# Designing a nanobody against a bacterial glutaredoxin family protein

Target, a bacterial glutaredoxin family protein: MLMLTLTLFHTDGCHLCEQAWALVEQAGLAGRTRRCDILDDADWLEAYRVRIPVVRDEAGRELGWPFTLAELQAWLAARE

Starting nanobody (VHH): QVQLQESGGGLVQAGGSLRLSCAASGRTSSINVMGWFRQAPGKEREFVAAILLGTGKIYDADSVKGRFAISRDNAKNTVYLQMNSLKPEDTAVYYCAAIEFHETPTTFRLDVYWGQGTQVTVSS

Here is the predicted structure of the unmutated complex.
């Protein structure tokens, strides 16, 4: 089984990003998800400033807000 | 409706220091972040440092850690970039940025306002 590693693109002060993190936690993925603040990198800021929070997997697939827990879980299952 | 005025750029010898200032005016009550980016000739604009005005949290690029420090005055609306131990590689136009957060129940976005830039030149 391949190791699951996710990235959540967010910024401090983003309440929707907090909601997305809560869903990541509810899915049991917190230990496998890195949180990257888009203010730390000009490329992240350009790519994501109009659409955070975004979850990205190792293959580059992205899931953008809004999403529910069920949608997150379905998105993960489809990676196969 | 936010205007940014940079000052403090100039020519300095390697190893020297400069302090950049950026004053925001206009509708400044909605600004969430102020910071600095730079662009050297022939390169992409890169992040330097920022401060989240609500909490004082500081962000800085690895390339300037330990050498540059962002700060703000207690009156708000003005940020400073103290640049120490300057290297020729720090030569660039430095741009002040102000960032507004816009959140609805379903979306979050950042709008960025840019200053006109101030030239910093570090001679070897």

The site on the target includes a loop from Thr11 to Cys14, followed by helical His15 and Leu16. It also takes in an acidic and hydrophobic stretch from Asp37 to Leu45, the loop from Arg49 to Ile52, and Trp65 and Pro66.

Every structure and outcome here is a computer prediction, with no laboratory measurement behind it. Numbering is sequential along each chain rather than by an antibody scheme, and residues belong to the nanobody unless called the target's. Each mutant is made from, and compared with, the running best, initially the starting nanobody.

## K57H and Y59F

In CDR2, Lys57 forms a salt bridge with target Asp12, while Tyr59 hydrogen-bonds to target Asp12 and Asp37 and rests against target Leu39. Is the K57H, Y59F mutant worth pursuing?

No, it is predicted to bind worse. His57 and Phe59 only graze the target. Histidine is shorter than lysine and mostly uncharged, and phenylalanine has no hydroxyl, so either mutation could weaken the hold on these aspartates.

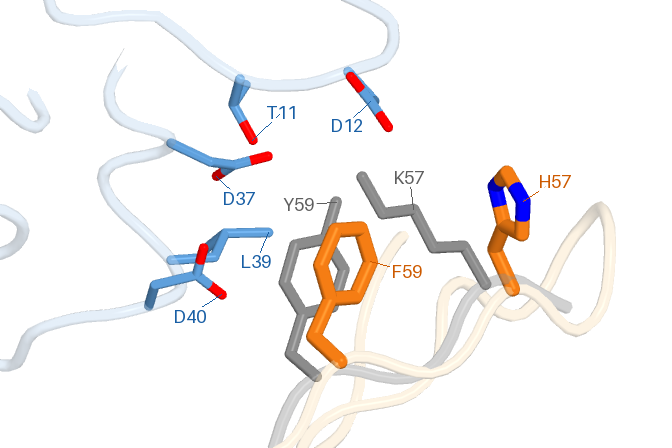
K57H and Y59F near target Asp12, Asp37 and Leu39, with old side chains gray, new ones orange and target residues blue. The close-ups each come from a single predicted structure, whose polar contacts are dashed; the text follows the consensus of the predictions, so the two can differ.

## R109Q

Arg109, in CDR3, lies against target Val50, close to the like charge of target Arg49. How does R109Q affect the favourability of binding?

The prediction is essentially unaffected. Glutamine keeps the Val50 contact and removes the charge, so relieving that repulsion seems insufficient by itself.

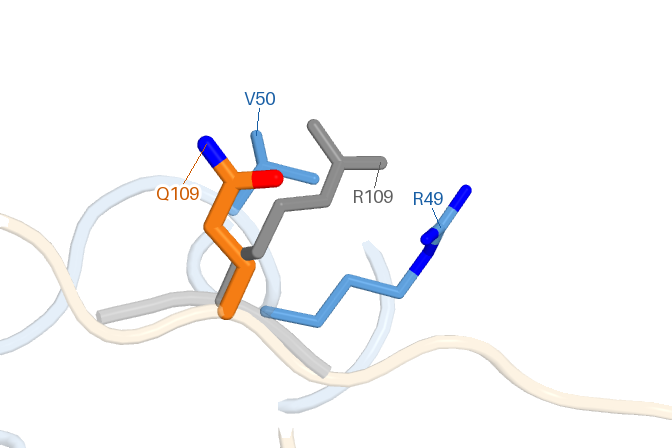
R109Q beside target Arg49 and Val50.

## F108W

Phe108, in CDR3, nestles against target Thr11, Cys14 and Ile52. Does F108W improve binding, or is it a liability?

It is predicted to be a severe liability, with no reliable bound arrangement emerging. The larger indole ring probably cannot fit the space that phenylalanine fills.

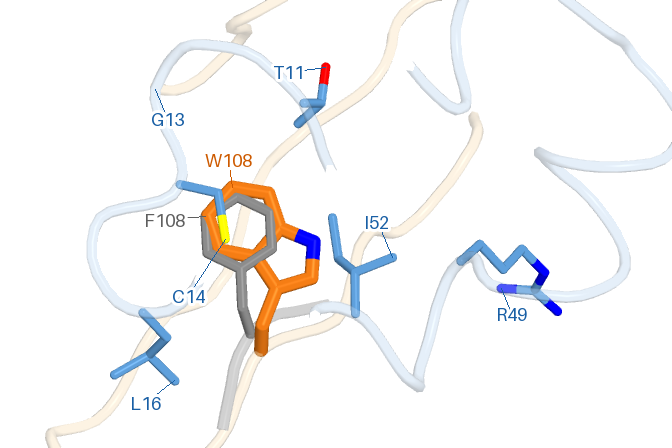
F108W among target Thr11, Cys14 and Ile52.

## T107I and R109L

In CDR3, Thr107 brushes target Leu16, and Arg109 contacts target Val50. With T107I and R109L, would the nanobody hold on more firmly?

No, the modelled hold is about as firm as before. Both new side chains keep the old contacts, and framework Phe47 gains one with target Asp41. The added hydrophobicity apparently finds little more to bury.

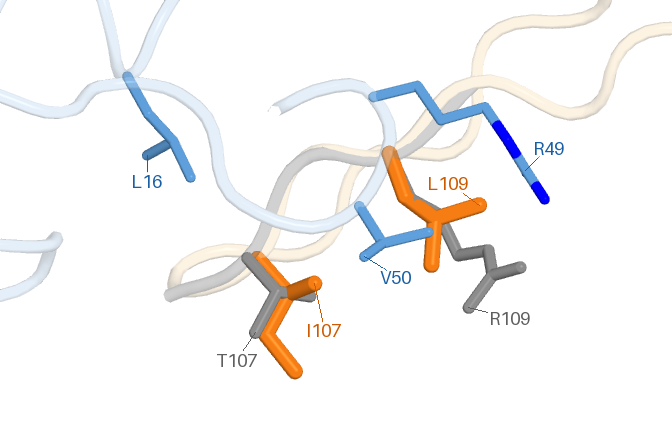
T107I and R109L near target Leu16, Arg49 and Val50.

## Y59F, T104L and F108E

Tyr59 bonds to target Asp12 and Asp37, CDR3's Thr104 skims target Leu16, and Phe108 sits against target Thr11, Cys14 and Ile52. Do Y59F, T104L and F108E improve complementarity?

No, predicted binding worsens greatly, and the complex cannot be modelled with confidence. Putting glutamate's charge into a largely nonpolar spot is a likely cause, though the other mutations may contribute.

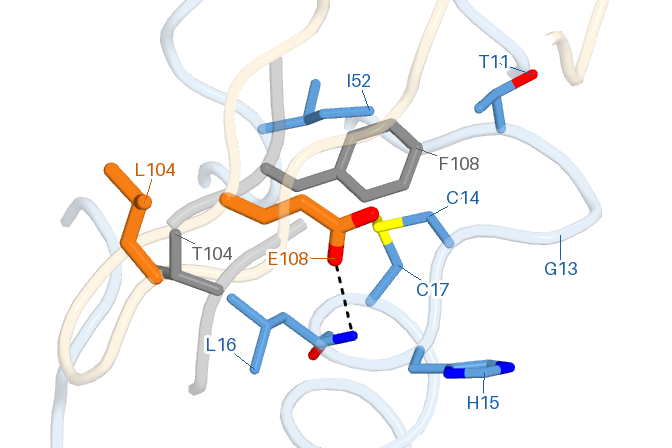
F108E and T104L near target Thr11, Cys14, Leu16 and Ile52.

## K57R, T106R and D111N

Lys57 pairs with target Asp12. In CDR3, Thr106 grazes target Leu16, Trp65 and Pro66, and Asp111 grazes target Arg49. Following K57R, T106R and D111N, how does the mutant compare with the running best?

It is predicted to bind worse. Arg57 keeps the salt bridge, Arg106 stays marginal, and Asn111 has no lasting contact. Removing a negative charge near target Arg49 may be part of the cost.

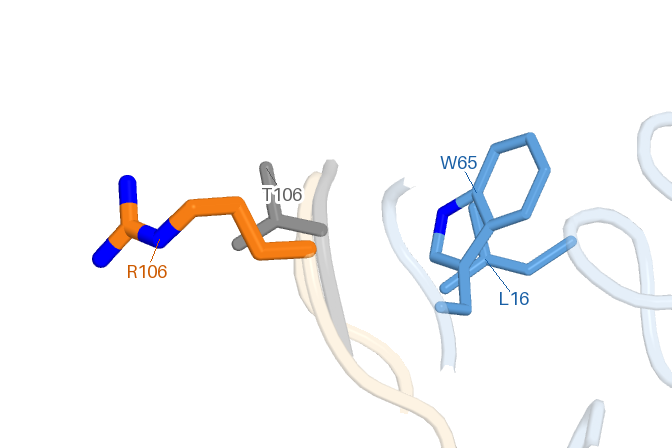
T106R beside target Leu16 and Trp65.

## R109V

Arg109 still touches target Val50, next to the positive target Arg49. Is the R109V mutant worth pursuing?

Yes, it is predicted to bind better and becomes the running best. Valine keeps the Val50 contact, Asp111 now forms a salt bridge with target Arg49, and Phe47 meets target Asp41, although Glu103 loses a hydrogen bond to the target's Leu16 backbone. The glutamine and leucine mutants also removed the charge without benefit, so valine's compact, beta-branched shape may be what settles the loop.

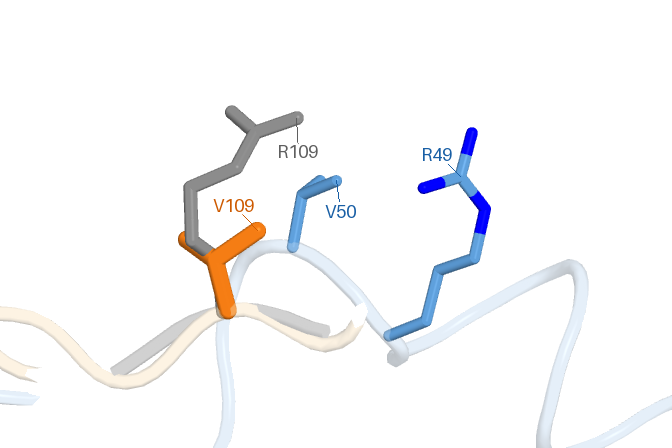
R109V next to target Arg49 and Val50.

## L52N and Y59N

In CDR2, Leu52 lightly touches target Asp12, while Tyr59 bonds to target Asp12 and Asp37 and leans on target Leu39. How do L52N and Y59N affect the favourability of binding?

It goes up in the prediction, and both mutations join R109V in the running best. Neither asparagine does more than brush the target's aspartates. Leu110 gains contact with target Leu39, and Phe47 leaves target Asp41. These contacts do not readily explain the gain, but tyrosine's hydrogen bonds appear dispensable here.

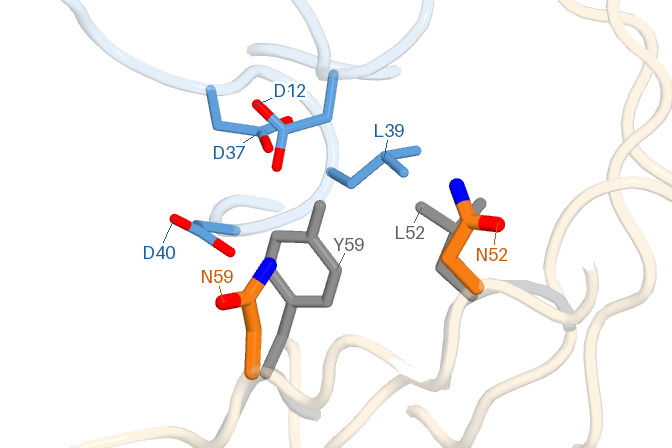
L52N and Y59N near target Asp12, Asp37, Leu39 and Asp40.

## F108M and D111S

Phe108 contacts target Thr11, Gly13, Cys14 and Ile52, and Asp111 pairs with target Arg49. Are F108M and D111S an improvement or a liability?

They are a major predicted liability. Met108 keeps target Cys14 and Ile52, adding a backbone hydrogen bond to the latter, but loses target Thr11 and Gly13. Ser111 cannot maintain the salt bridge, and Leu110 slips off target Leu39 and Ile52. Losing both ring and charge seems to shift CDR3.

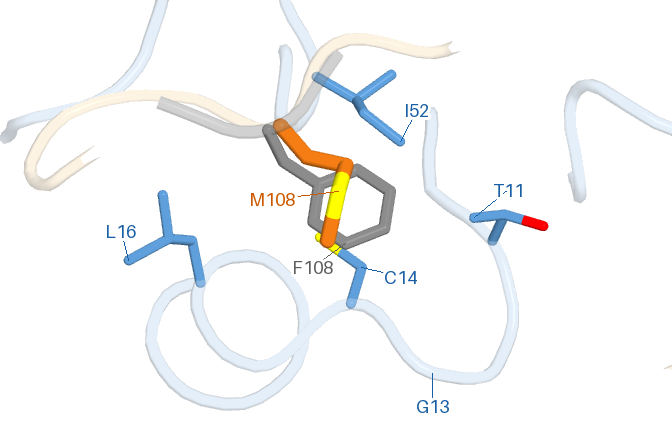
F108M among target Thr11, Gly13, Cys14 and Ile52.

## E103D and L110R

In CDR3, Glu103 hydrogen-bonds to target His15. Leu110 lies among target Ile38, Leu39, Arg49 and Ile52, with backbone hydrogen bonds to Arg49. Would E103D and L110R give a firmer hold?

No, the predicted hold is far weaker, with no trustworthy placement on the target. Arginine would bring positive charge into a hydrophobic patch beside target Arg49, and the shorter aspartate may fall short of target His15. Either could be responsible.

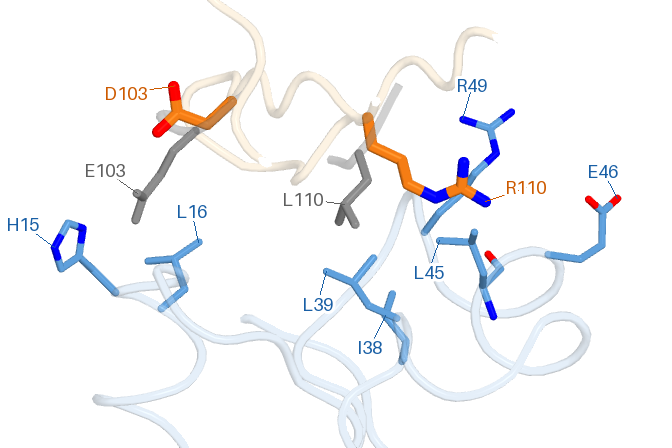
L110R and E103D, laid onto the earlier design's pose, near target His15, Ile38, Leu39 and Arg49.

## N59F, F101M and E103K

Asn59 skims target Asp37 and Asp40, CDR3's Phe101 rests on target Thr11, and Glu103 bonds to target His15. Do N59F, F101M and E103K improve complementarity?

No, computed binding worsens sharply. Phe59 has no stable contact, Met101 only grazes the target, and Lys103 touches target His15 without the hydrogen bond. Leu110 also loses target Leu39 and Ile52. Several small losses probably add up.

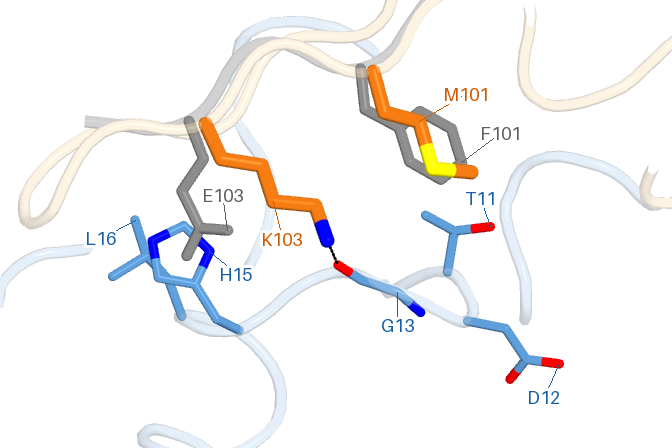
E103K and F101M near target Thr11, Asp12 and His15.

## T106Y

Thr106 makes glancing contact with target Leu16, Trp65 and Pro66. Following T106Y, how does the mutant compare with the running best?

It is predicted to bind comparably, so the mutation is not kept. Tyrosine merely brushes target Leu16 and Trp65, suggesting that this edge position has room for a ring but little use for one.

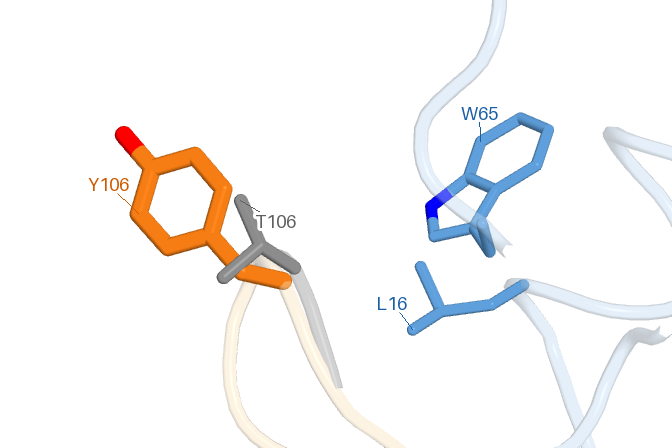
T106Y beside target Leu16 and Trp65.

## F101Y, L110I and V112L

Phe101 rests on target Thr11, Leu110 on target Ile38, Leu39, Arg49 and Ile52, and CDR3's Val112 on target Leu45. Is the F101Y, L110I, V112L mutant worth pursuing?

No, it is predicted to bind much worse. Tyr101 adds a hydrogen bond to the target's Asp12 backbone, and Leu112 keeps target Leu45. However, Ile110 misses target Leu39 and Ile52, and Asp111's salt bridge disappears. Isoleucine's earlier branch may fit the patch poorly, though it is not tested alone.

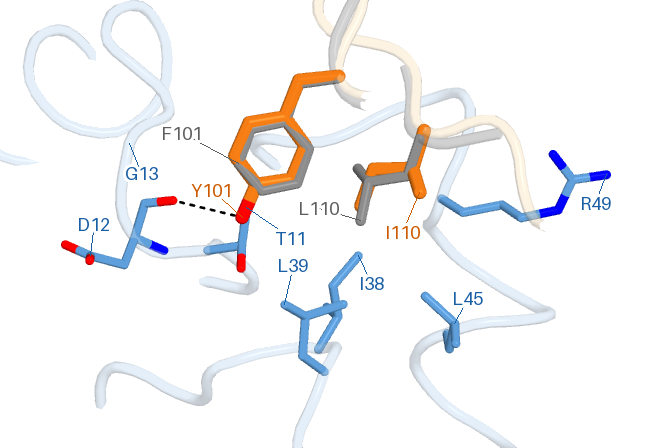
L110I and F101Y near target Thr11, Asp12, Ile38 and Arg49.

## E103L

Glu103 both lies against target His15 and hydrogen-bonds to it. How does E103L affect the favourability of binding?

It is predicted to go down. Leucine still touches the histidine but cannot bond to it, and Phe101 loses target Thr11. Thr104 and Phe108 pick up contacts with target His15, apparently without compensating. Glutamate's carboxylate thus seems to contribute more than bulk.

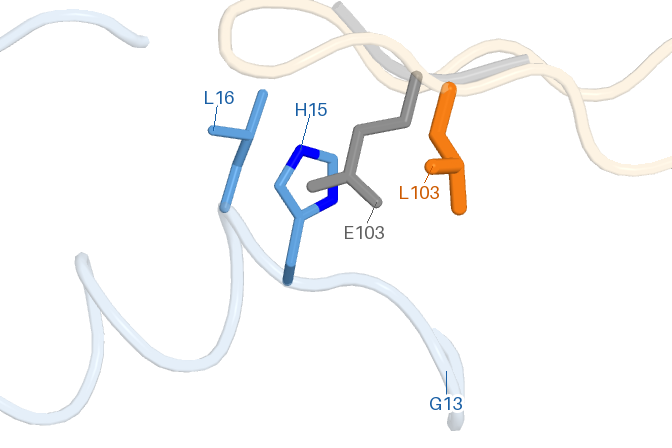
E103L beside target His15 and Leu16.

## F108M and V112I

Phe108 spans target Thr11, Gly13, Cys14 and Ile52, while Val112 touches target Leu45. Do F108M and V112I improve binding, or are they a liability?

They are a serious liability in the model. Ile112 additionally reaches target Arg49, but Met108 again loses target Thr11 and Gly13. Glu103 leaves target His15, and Asp111's salt bridge breaks. Two similar outcomes cast suspicion on methionine, which may be too flexible to replace the ring.

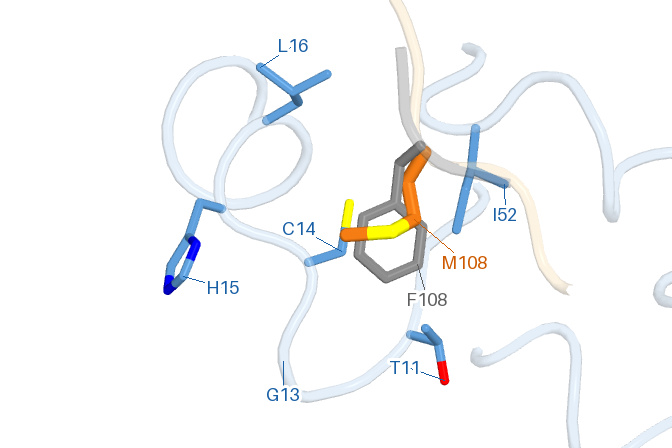
F108M near target Thr11, Cys14, His15 and Ile52.

## T107A, F108I and V109L

Thr107 grazes target Leu16, Phe108 sits between target Cys14 and Ile52, and Val109 contacts target Val50. With T107A, F108I and V109L, would the nanobody grip more firmly?

No, it is expected to grip far less firmly, and no dependable complex is found. Isoleucine probably cannot reproduce the flat ring at 108, and giving up Val109 may add to the loss.

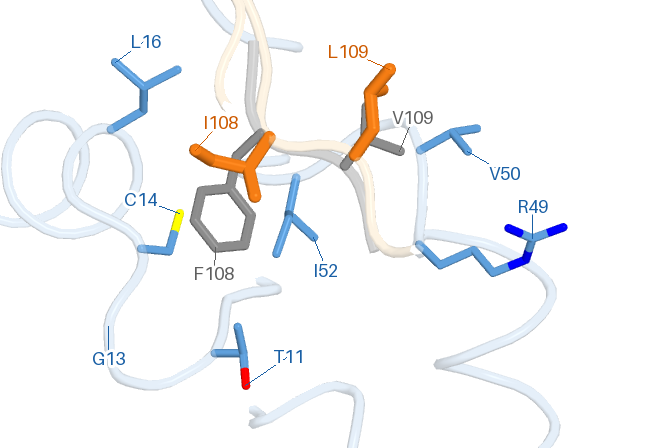
F108I and V109L near target Cys14, Val50 and Ile52.

## N52Y, T55S and T106Y

Asn52 brushes target Asp12, CDR2's Thr55 has no lasting contact, and Thr106 skims target Leu16, Trp65 and Pro66. Do N52Y, T55S and T106Y improve complementarity?

Yes, predicted binding improves, and all three enter the running best. Tyr52 hydrogen-bonds to target Thr11, Asp37 and the Asp12 backbone, and lies against target Asp12 and Leu39. Lys57 and Asn59 now engage target Asp37 too, while Leu110 releases target Leu39. Ser55 makes no steady contact and T106Y alone was neutral, so Tyr52 is the likeliest contributor, though it is never isolated.

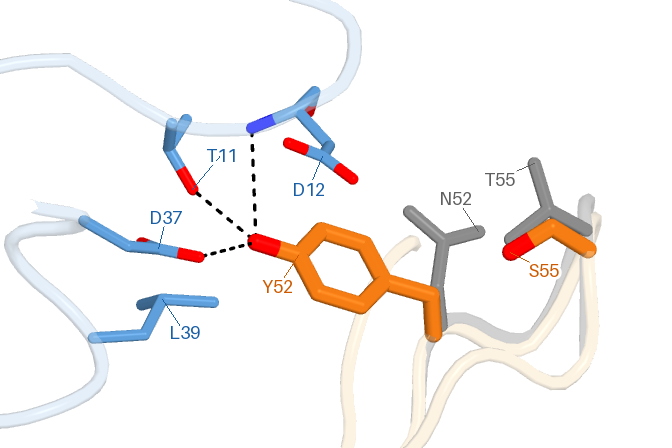
N52Y and T55S near target Thr11, Asp12, Asp37 and Leu39.

## P105E, F108L and L110V

CDR3's Pro105 grazes target Leu16 and Trp65. Phe108 and Leu110 both contact target Thr11 and Ile52, and Leu110 also meets target Ile38 and Arg49. Following P105E, F108L and L110V, how does the mutant compare with the running best?

Its predicted binding is far worse. Glu105 stays peripheral, Leu108 loses target Thr11 and Gly13, and Val110 retains only target Arg49. Lys57's salt bridge to target Asp37 also goes. The smaller side chains probably underfill the centre of the interface.

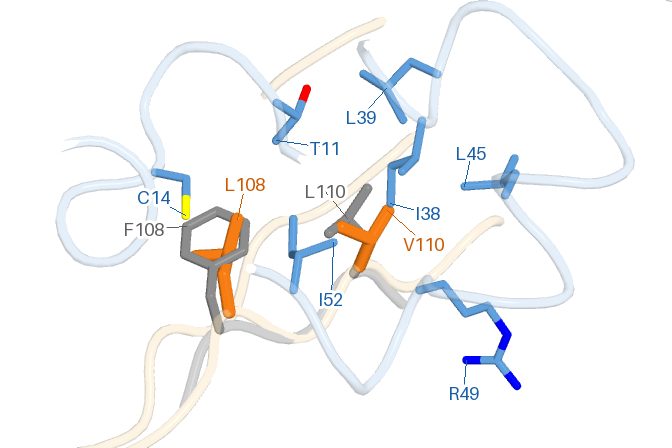
F108L and L110V near target Thr11, Cys14, Ile38, Arg49 and Ile52.

## F101Y, Y106L and L110W

Phe101 touches target Thr11, Tyr106 skims target Leu16, Trp65 and Pro66, and Leu110 sits among target Thr11, Ile38, Arg49 and Ile52. Is the F101Y, Y106L, L110W mutant worth pursuing?

No, it is predicted to bind far worse. Trp110 reaches target Leu39 and Leu45 but loses target Ile52, and Leu106 stays marginal. Tyr101 bonds to the target's Asp12 backbone as Tyr52 loses that bond. The added bulk may displace better contacts, though neither aromatic mutation is isolated.

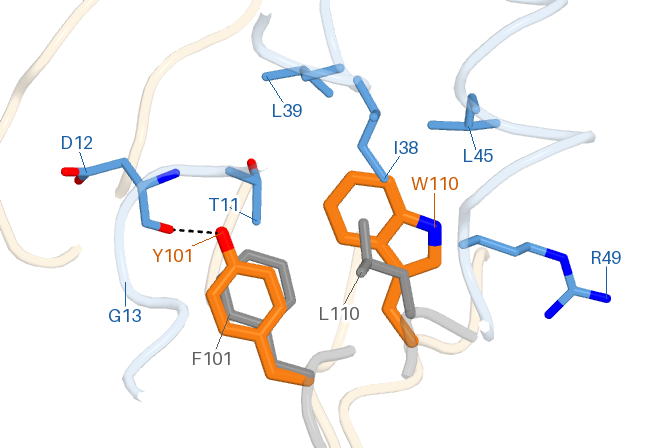
L110W and F101Y near target Thr11, Asp12, Ile38, Leu39 and Leu45.

## The overall best design

The best design carries L52Y, T55S, Y59N, T106Y and R109V relative to the start. It is predicted to bind far better than the starting nanobody, with a confidently modelled interface.

Its sequence is: QVQLQESGGGLVQAGGSLRLSCAASGRTSSINVMGWFRQAPGKEREFVAAIYLGSGKINDADSVKGRFAISRDNAKNTVYLQMNSLKPEDTAVYYCAAIEFHETPYTFVLDVYWGQGTQVTVSS

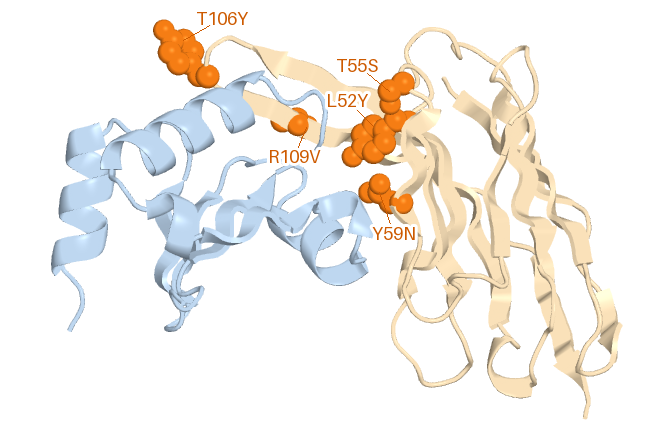
The final complex, with the target pale blue, the nanobody pale orange and side chains that differ from the start as orange spheres.

## What this target wants from a binder

The predictions favor a closely fitted hydrophobic centre in CDR3: phenylalanine at 108 against target Thr11, Gly13, Cys14 and Ile52, and leucine at 110 against target Ile38 and Ile52, its backbone bonded to target Arg49. Every mutant altering either position fares far worse, although only F108W is tested alone. Valine suits 109, against target Val50.

Around this centre, they favor polar partners: Glu103 for target His15, Asp111 for target Arg49, and Tyr52, Lys57 and Asn59 for the target's Asp12, Asp37 and Asp40 cluster. Nonpolar side chains complete the interface, with Val33 and Phe47 on target Leu39, Phe37 and Val112 on target Leu45, and Phe101 on target Thr11.

The predictions argue against resizing or charging the side chains at 108 and 110, removing the acids at 103 and 111, or relying on extra bulk at peripheral 106 and 107.